# Antibody edits at the surface of a PTS EIIB domain

The target is a PTS EIIB type-3 domain-containing protein from Bacillota, possibly represented here by a single domain. The binder is an antibody Fv. All structures and effects on binding are computed, not measured, and may be mistaken.

Target sequence: MKILLACNLGMSTSLLVEKIKEEAKKKNIDAEVDAVPFDKVALSVNQTDILLLGPQVRYLVNKFKDQFGDKIPVIEAMNMSDYALLKADNILRDAMDLYNKKK

Starting heavy and light chains: VH: EVQLVESGGGLVKPGGSLKLSCAASGFTSNFNIESWVRQTPEKRLEWVAMIVVLGGETYYPDSVKGRFTISRDNAKNTLYLQMSSLRSEDTAMYYCARDDFLTDSLYWGQGTLVTVSS VL: DIQMTQSPASQSASLGESVTITCLASQTISIALAWYQQKPGKSPQLLIYAASNLADGVPSRFSGSGSGTKFSFKISSLQAEDFVSYYCQQSMSKPTTFGGGTKLEIK

Modelled complex:
């Protein structure tokens, strides 16, 4: 599966992507994890199962669901506290819970 | 207004210790990552420490691991860099930087100079 | 560690000209690349993030492009204030690393 983060691609983004990859590996989830800025999400739509928005752009969730919801099963904003603490286990758990409901 | 002000730089002998401070003001949250970045006399930029402010998790490159410790006093809104076992190659201008998650903005201080010399 | 090779180390140009600065990464960094301007005696200032996105308030004469291992930074129609130093930075993996810098000098 492919998990895509829409973030500014600073060091916090890279740390979080690394931690999510580690959590997926621990949980035996075969996941590719990448990040793009939100204006480049359209380039990855057809290969993305889960789109996680940075919490600072939470107000765009419904716009992204309207625009990409037919192609991306899960579109959600990350919890601000989990993002700020780099709680990849919480982020991955919440994303997988939503993904499994869409099955 | 938002501001980062470094202090504590100076002249120190090799093997010595020094503690840098970075006082933050004008910020409305603690949802951020804070870092120390140094600039050598040759003008090279190097990241040397990072802290996730809420959780306290810290990261260092191998060049300073075990010698430098980043910490924060959240009540004073002040970031620290404890440096020990200093070497001549640690001579640099030390900047603090704040990656603020709410504003999605990166802020830098003006720097404090550390000179490690016999 | 990911090494960033920035070229040229210095460049002379005249007002109104265009210049291009290049950064090469030792392994793929996707688009996790930033460009900074540093004026003498000042801290670095972010110009471009995610290889091509202008930071807020940055004039449109600055642009960036590239992905993977090769990245370019261009200044069109050089102004007097542009004759300072520039750095790239990769943020793909820790430790984050910087290019060696480019000093832009007026002819």
């Amino acid at each position: 599966m492919k998990i895509l983060l829409a973030c500014n691609l600073g060091m916090s983004t890279s740390l979080l992507v690394e931690k999510i990859k580690e959590e997926a590996k621990k949980k035996n989830i075969d996941a590719e994890v990448d990040a793009v800025p939100f204006d480049k999400v359209a380039l990855s739509v057809n290969q993305t199962d889960i789109l996680l928005l940075g919490p600072q752009v939470r107000y765009l969730v419904n716009k992204f669901k309207d625009q990409f919801g037919d192609k991306i099963p899960v579109i959600e904003a990350m919890n601000m506290s989990d993002y700020a603490l780099l709680k990849a286990d919480n982020i991955l758990r919440d994303a997988m819970d939503l993904y499994n409901k869409k099955k | 207004e938002v501001q980062l002000v470094e202090s504590g730089g100076g002249l120190v002998k090799p093997g010595g210790s020094l503690k840098l401070s970075c006082a933050a003001s004008g910020f409305t949250s603690n949802f951020n990552i804070e870092s120390w970045v140094r600039q050598t006399p040759e003008k090279r930029l190097e990241w040397v420490a990072m802290i996730v402010v809420l959780g306290g998790e810290t990261y260092y490159p191998d060049s300073v691991k075990g010698r430098f410790t980043i910490s924060r006093d959240n009540a004073k809104n002040t970031l620290y860099l404890q440096m020990s076992s200093l070497r001549s190659e640690d001579t640099a201008m030390y900047y603090c930087a704040r990656d603020d998650f709410l504003t999605d903005s990166l802020y830098w201080g003006q720097g404090t100079l550390v000179t490690v010399s016999s | 560690d990911i090494q960033m090779t920035q070229s040229p180390a210095s460049q002379s140009a005249s007002l109104g000209e265009s210049v291009t600065i290049t950064c090469l990464a030792s392994q793929t960094i996707s688009i996790a690349l930033a460009w900074y301007q540093q004026k003498p005696g000042k801290s670095p200032q972010l110009l471009i993030y995610a290889a091509s996105n202008l930071a807020d308030g940055v004039p449109s004469r600055f642009s960036g492009s590239g992905s993977g291992t090769k990245f370019s930074f261009k200044i069109s129609s050089l102004q007097a204030e542009d004759f300072v130093s520039y750095y790239c930075q990769q943020s793909m993996s820790k430790p984050t690393t910087f290019g060696g810098g480019t000093k832009l000098e007026i002819k």

The site centres on the Asn8–Gly10 loop and the helix running on from Met11. It is flanked by the Asp34–Pro37 strand and Lys40, and by a largely hydrophobic patch from Met80 to Leu86.

Numbering is sequential along each chain and follows no antibody scheme. Binder residues are labelled heavy or light, and unlabelled ones belong to the target. Each variant is built on and compared with the incumbent, the best design so far.

## The CDR3 loops and the central helix

With arginine in place of light Lys94, computed binding goes down. The lysine lies against Leu15 and forms a salt bridge with Glu18. Arginine keeps the charge, but the variant yields no reliable pose from which to read a cause.

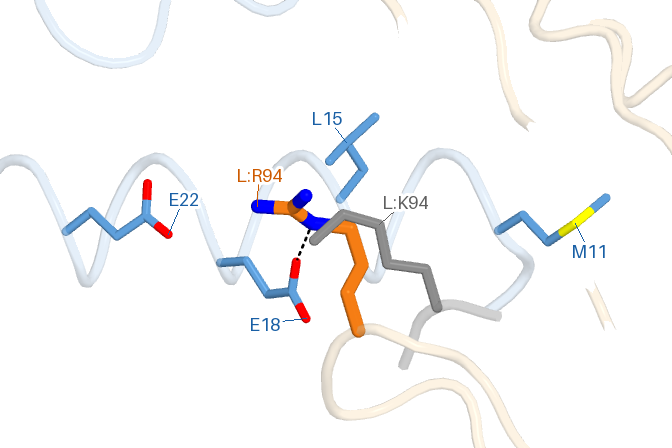
Arginine in place of light Lys94 near Met11, Leu15, Glu18 and Glu22, with the old side chain gray, the new one orange and target residues blue. The close-ups each come from a single predicted structure, whose polar contacts are dashed; the text counts only contacts that most of the models share.

Glutamate in place of heavy Asp99, together with tyrosine in place of light Ser91, is predicted to improve binding. The aspartate only grazes Asn8 and Ser12, whereas the longer glutamate hydrogen-bonds to Ser12 and the backbone of Met11 and Ser12. An acid plausibly suits the exposed amides at the start of a helix. The tyrosine preserves the serine's contacts with Gly10, Met11 and Ser14, and packs against Leu9 where the serine made a hydrogen bond. Both edits enter the incumbent, their shares unresolved.

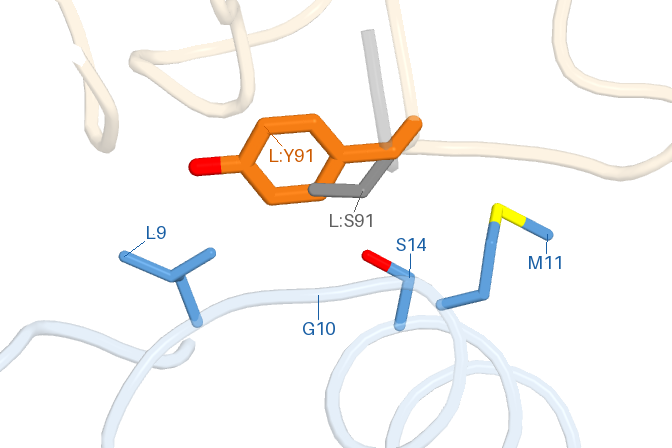
Tyrosine in place of light Ser91, with Leu9, Gly10, Met11 and Ser14.

Threonine in place of light Ser93 is predicted to be harmless, without gain. Serine has no steady contact and threonine merely brushes Glu18, so the incumbent stands.

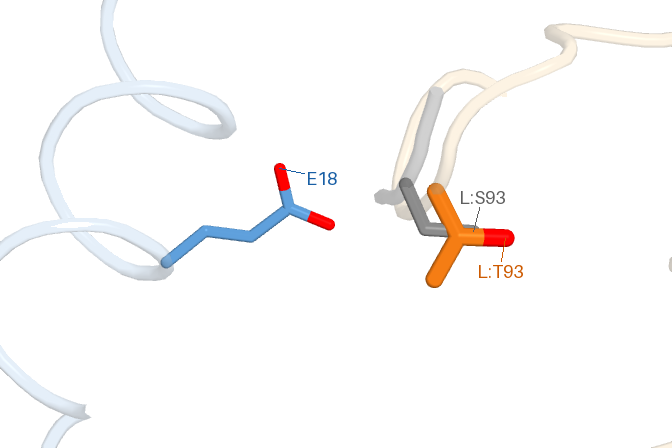
Threonine in place of light Ser93, with Glu18.

## Heavy CDR2 and CDR3

A variant with threonine in place of heavy Val52 and phenylalanine in place of heavy Gly55 scores far below the incumbent. The valine rests on Leu86, and the glycine lies just within reach of Leu85. No dependable pose emerges, so a misplaced hydroxyl or crowding by the ring can only be conjectured.

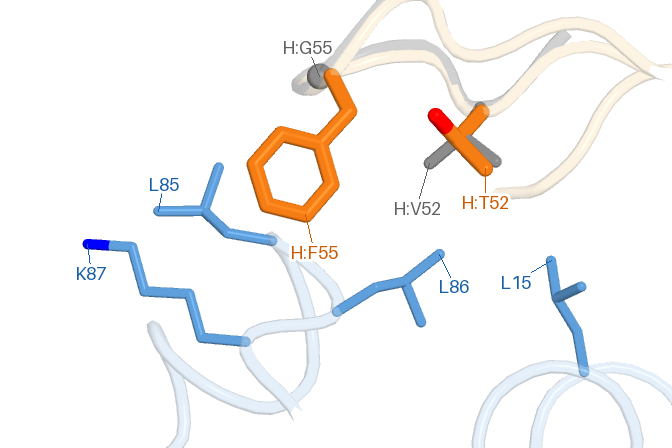
Threonine in place of heavy Val52 and phenylalanine in place of heavy Gly55, with Leu15, Leu85, Leu86 and Lys87.

Glycine in place of heavy Asp104 is predicted to be damaging. The aspartate hydrogen-bonds to Asn8 and Gln56, while glycine only skims Asn8 and Gly10. Heavy Phe101 picks up contacts with Asn8 and Gln56, but these apparently cannot replace the carboxylate.

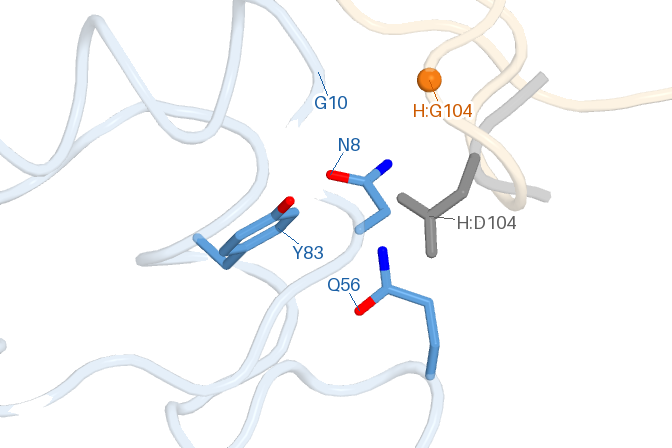
Glycine in place of heavy Asp104, with Asn8, Gly10, Gln56 and Tyr83.

## The strand edge and the outer contacts

Computed binding goes up with tyrosine in place of light Ile31 and arginine in place of light Lys94. Isoleucine scarcely reaches Pro37 and Lys40, whereas the broad ring packs against both and Val36. Arginine reproduces the lysine's contacts with Leu15 and Glu18. Since arginine alone scored lower earlier, tyrosine is the likelier contributor, although the background has changed. Both edits are carried forward.

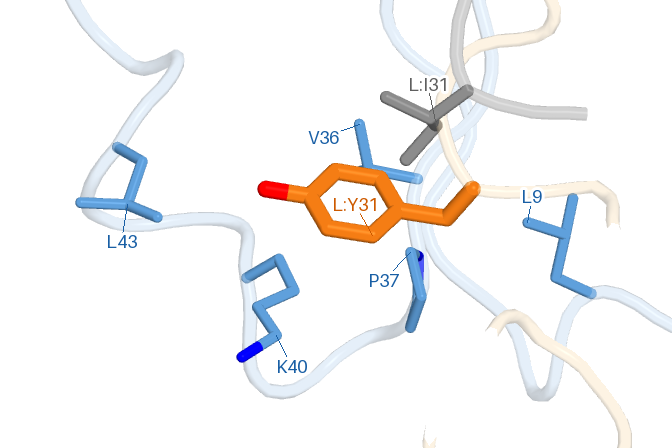
Tyrosine in place of light Ile31, with Val36, Pro37, Lys40 and Leu43.

Lysine in place of light Ala32, with phenylalanine in place of light Met92, is predicted to impair binding. Where alanine grazes Leu9, lysine gains a salt bridge to Asp34 and a hydrogen bond to the Ala35 backbone. Phenylalanine, like methionine, makes little contact. Light Tyr31, however, loses its packing on Pro37 and Lys40, which may outweigh the new bonds.

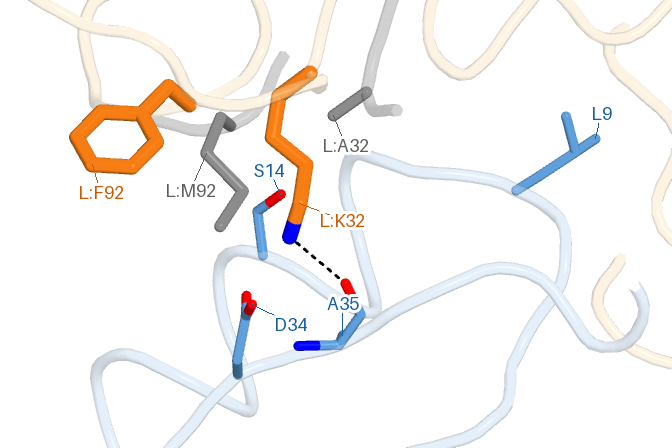
Lysine in place of light Ala32 and phenylalanine in place of light Met92, with Leu9, Ser14, Asp34 and Ala35.

Tyrosine in place of heavy Phe31 and leucine in place of heavy Tyr59 leave computed binding about level. The new residues keep the old contacts, with Ala84 and Leu15 respectively, suggesting that either nonpolar surface will serve. Neither edit is kept.

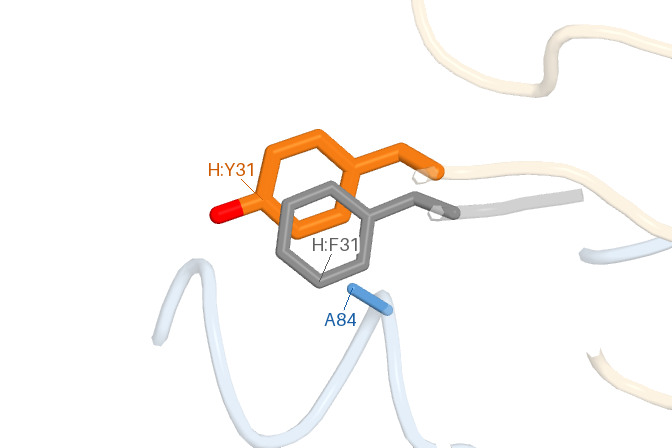
Tyrosine in place of heavy Phe31, with Ala84.

Lysines in place of light Asn53 and light Met92 are predicted to be advantageous. Light Lys92 turns a glancing contact with Asp34 into a salt bridge, this time without dislodging light Tyr31. Light Lys53, like the asparagine, sits loosely near Asn8 and Asp39. The salt bridge is a plausible explanation, though neither edit is tested alone. This variant becomes the incumbent.

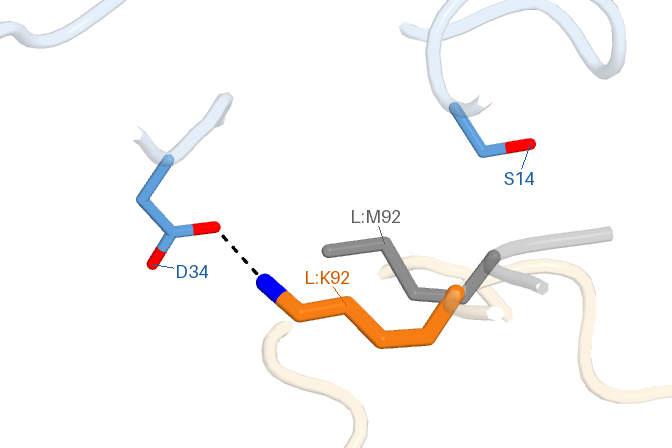
Lysine in place of light Met92, with Ser14 and Asp34.

## Heavy-chain packing around Ser12 and Ala84

Leucine in place of heavy Ile33 scores about even with the incumbent and is not retained. It keeps the packing on Ser12 and gives up that on Leu15, apparently at little cost.

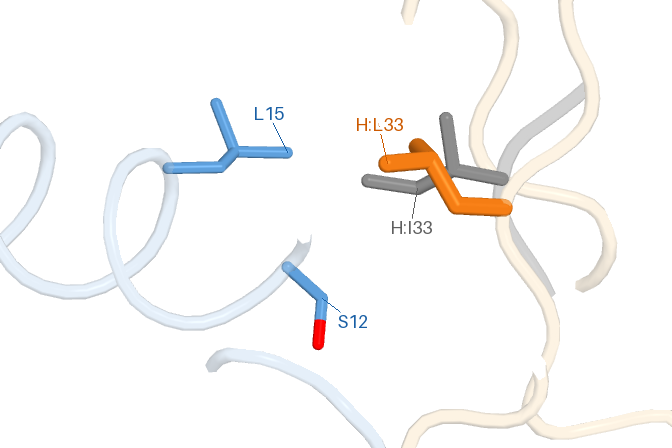
Leucine in place of heavy Ile33, with Ser12 and Leu15.

Isoleucine in place of heavy Phe101 is predicted to be helpful. It maintains the ring's contacts with Ser12, Ala84 and Leu86 and adds Tyr83. A compact, branched side chain may fit better between these two helical segments, even though some light-chain packing on Gly10 and Met11 lapses. This single edit is adopted.

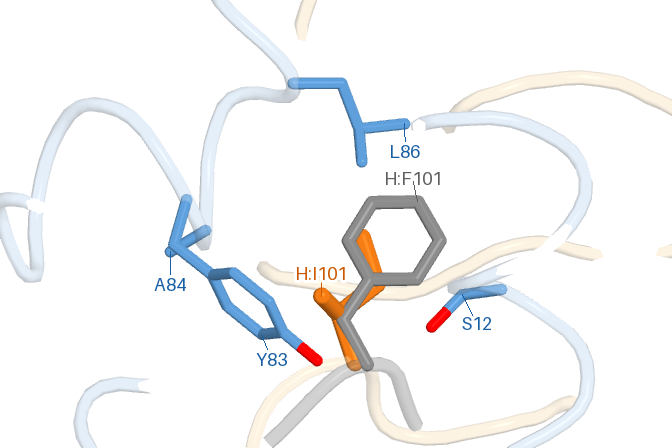
Isoleucine in place of heavy Phe101, with Ser12, Tyr83, Ala84 and Leu86.

## The flanks and rim of the site

Computed binding drops sharply with leucine in place of heavy Phe31 and proline in place of light Tyr31. Leucine holds Ala84 but loses Leu85. Proline contacts Leu9 and Pro37 but lets go of Val36 and Lys40. Both flanks give up an aromatic ring, and either loss could matter.

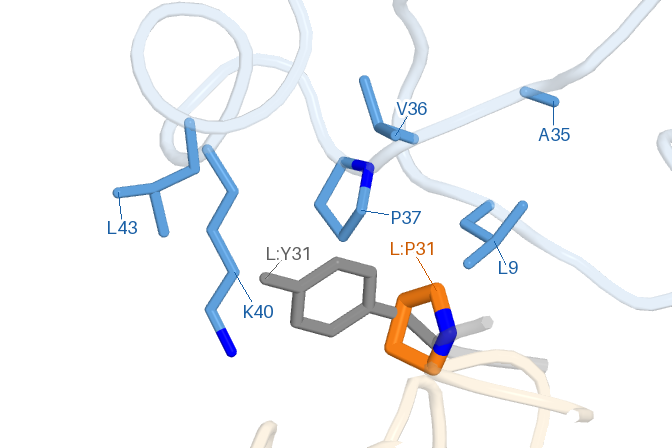
Proline in place of light Tyr31, with Leu9, Val36, Pro37 and Lys40.

Isoleucine in place of light Tyr31, paired with glycine in place of light Ser93, is predicted to be highly damaging. Isoleucine also trades Val36 and Lys40 for Leu9, while glycine brushes Glu18 just as serine does. The recurring pattern implicates the missing ring, though added loop flexibility from glycine cannot be excluded.

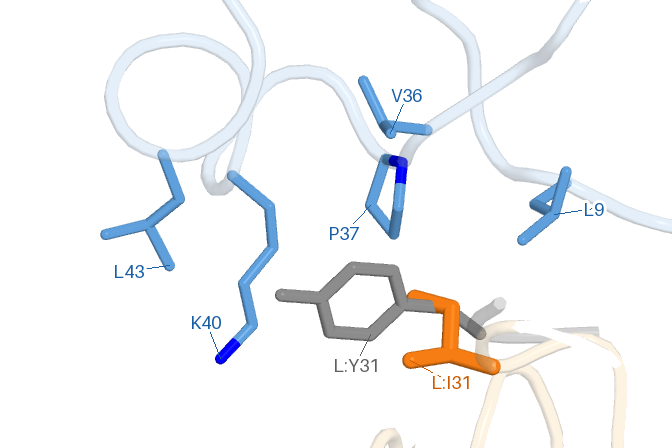
Isoleucine in place of light Tyr31, with Leu9, Val36, Pro37 and Lys40.

Alanine in place of heavy Leu54 and serine in place of light Pro95 are predicted to be tolerated. Alanine gives up most of the contact with Leu85, and light position 95 stays clear of the target. That packing seems dispensable, unless new light-chain contacts with Met11 and Glu22 offset it. The incumbent remains.

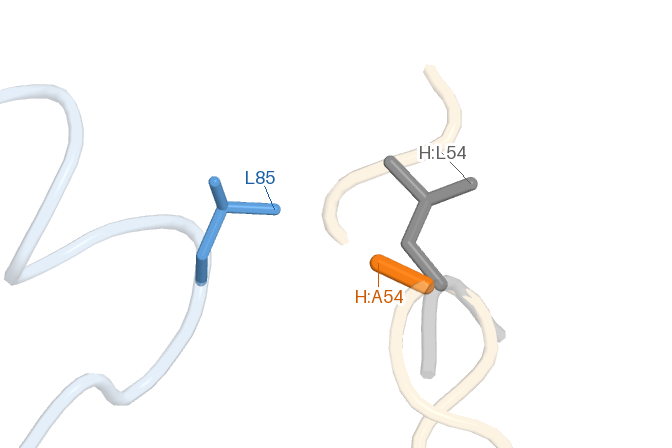
Alanine in place of heavy Leu54, with Leu85.

Tried on this incumbent, threonine in place of light Ser93 again makes no clear difference to computed binding. Both residues only skim Glu18, and serine stays.

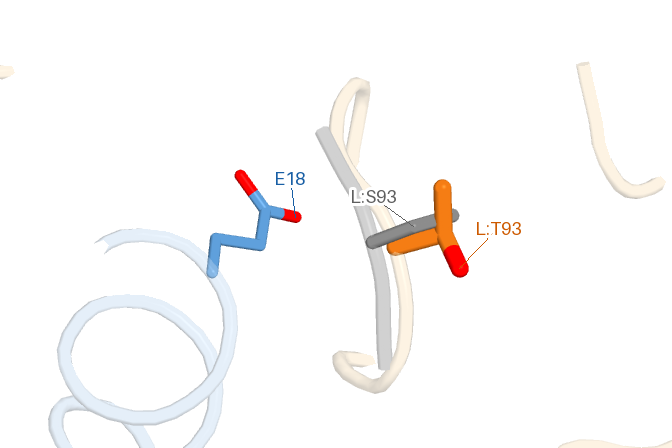
Threonine in place of light Ser93, beside Glu18.

A variant with valine in place of heavy Ile33 and isoleucine in place of heavy Tyr59 scores on a par with the incumbent and is set aside. Packing on Ser12 and Leu15 loosens, but heavy Met50 meets Leu15 and light Arg94 gains hydrogen bonds to Ser14 and the Met11 backbone, perhaps compensating.

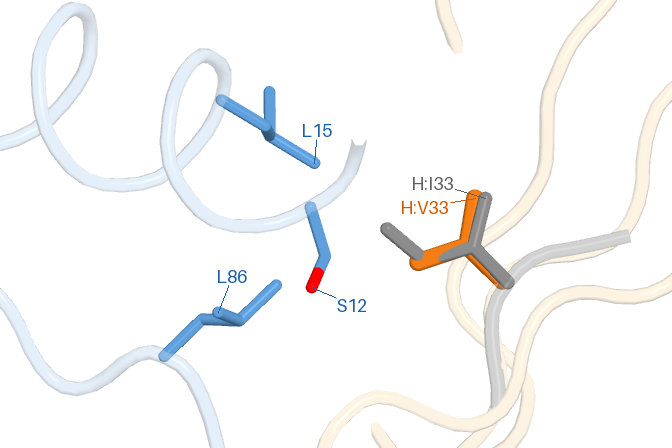
Valine in place of heavy Ile33, with Ser12, Leu15 and Leu86.

Tyrosine in place of light Ser30, with methionine in place of light Arg94, is predicted to be harmful. Tyrosine packs against Asp34, which serine only grazes, but methionine abandons the arginine's contact with Leu15. It also removes a positive charge near Glu18, while light Lys92 comes close to the like-charged Lys21. Any of these changes may contribute.

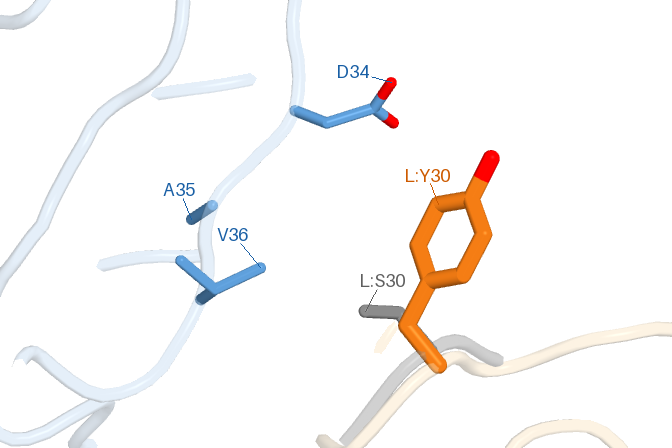
Tyrosine in place of light Ser30, with Asp34, Ala35 and Val36.

Glutamate in place of light Tyr31 and glycine in place of light Ala50 score below the incumbent. Glutamate keeps Pro37 and Lys40 but loses Val36, and forms no salt bridge with the lysine. Glycine surrenders the packing on Leu9, and heavy Asp104 loses its hydrogen bond to Asn8. Thinner nonpolar coverage is a reasonable inference.

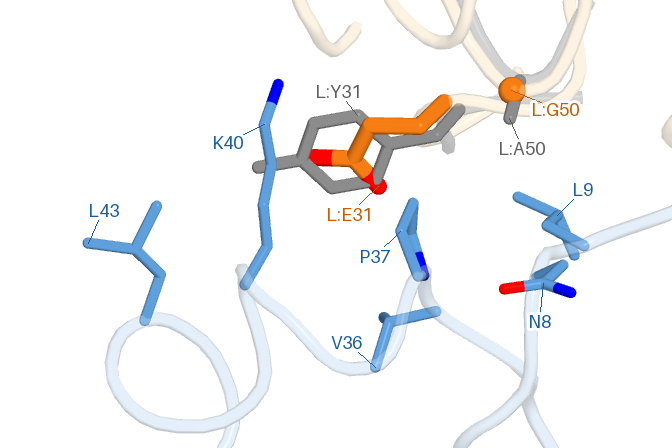
Glutamate in place of light Tyr31 and glycine in place of light Ala50, with Asn8, Leu9, Val36, Pro37 and Lys40.

## The interface as a whole

The best design is the variant that introduces heavy Ile101. It also carries heavy Glu99 and light Tyr31, Lys53, Tyr91, Lys92 and Arg94. It scores far above the start, with a confidently modelled interface.

Final heavy and light chains: VH: EVQLVESGGGLVKPGGSLKLSCAASGFTSNFNIESWVRQTPEKRLEWVAMIVVLGGETYYPDSVKGRFTISRDNAKNTLYLQMSSLRSEDTAMYYCAREDILTDSLYWGQGTLVTVSS VL: DIQMTQSPASQSASLGESVTITCLASQTISYALAWYQQKPGKSPQLLIYAASKLADGVPSRFSGSGSGTKFSFKISSLQAEDFVSYYCQQYKSRPTTFGGGTKLEIK

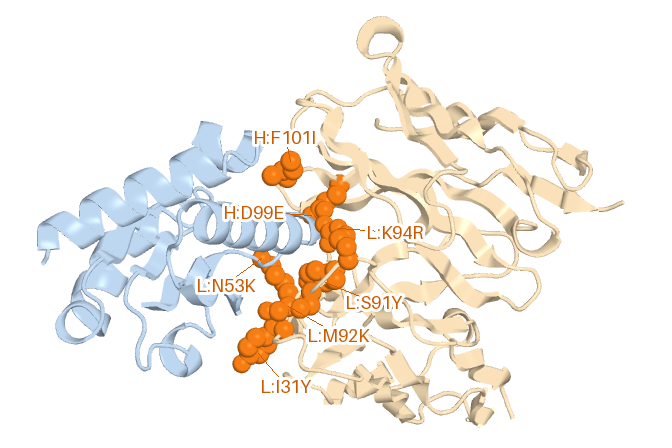
The final complex, with the target pale blue, the binder pale orange and side chains that differ from the start as orange spheres.

At the centre, the predictions favor acids at heavy 99 and 104, bonding to the start of the Met11 helix and to Asn8, with tyrosine at light 91 covering Leu9 and Met11. On the flanks they favor a branched aliphatic residue at heavy 101 against Tyr83, Ala84 and Leu86, and an aromatic ring at light 31 across Val36, Pro37 and Lys40. Basic residues at light 92, facing Asp34, and light 94, near Leu15 and Glu18, complete the pattern. Only heavy 101 and 104 among these have support from single edits.

Heavy 33, 54 and 59 and light 93 and 95 appear permissive toward the modest changes tried. The predictions argue against removing the heavy Asp104 side chain or the light Tyr31 ring, combining a polar heavy 52 with a bulky heavy 55, and gaining a salt bridge at the expense of packing along the strand.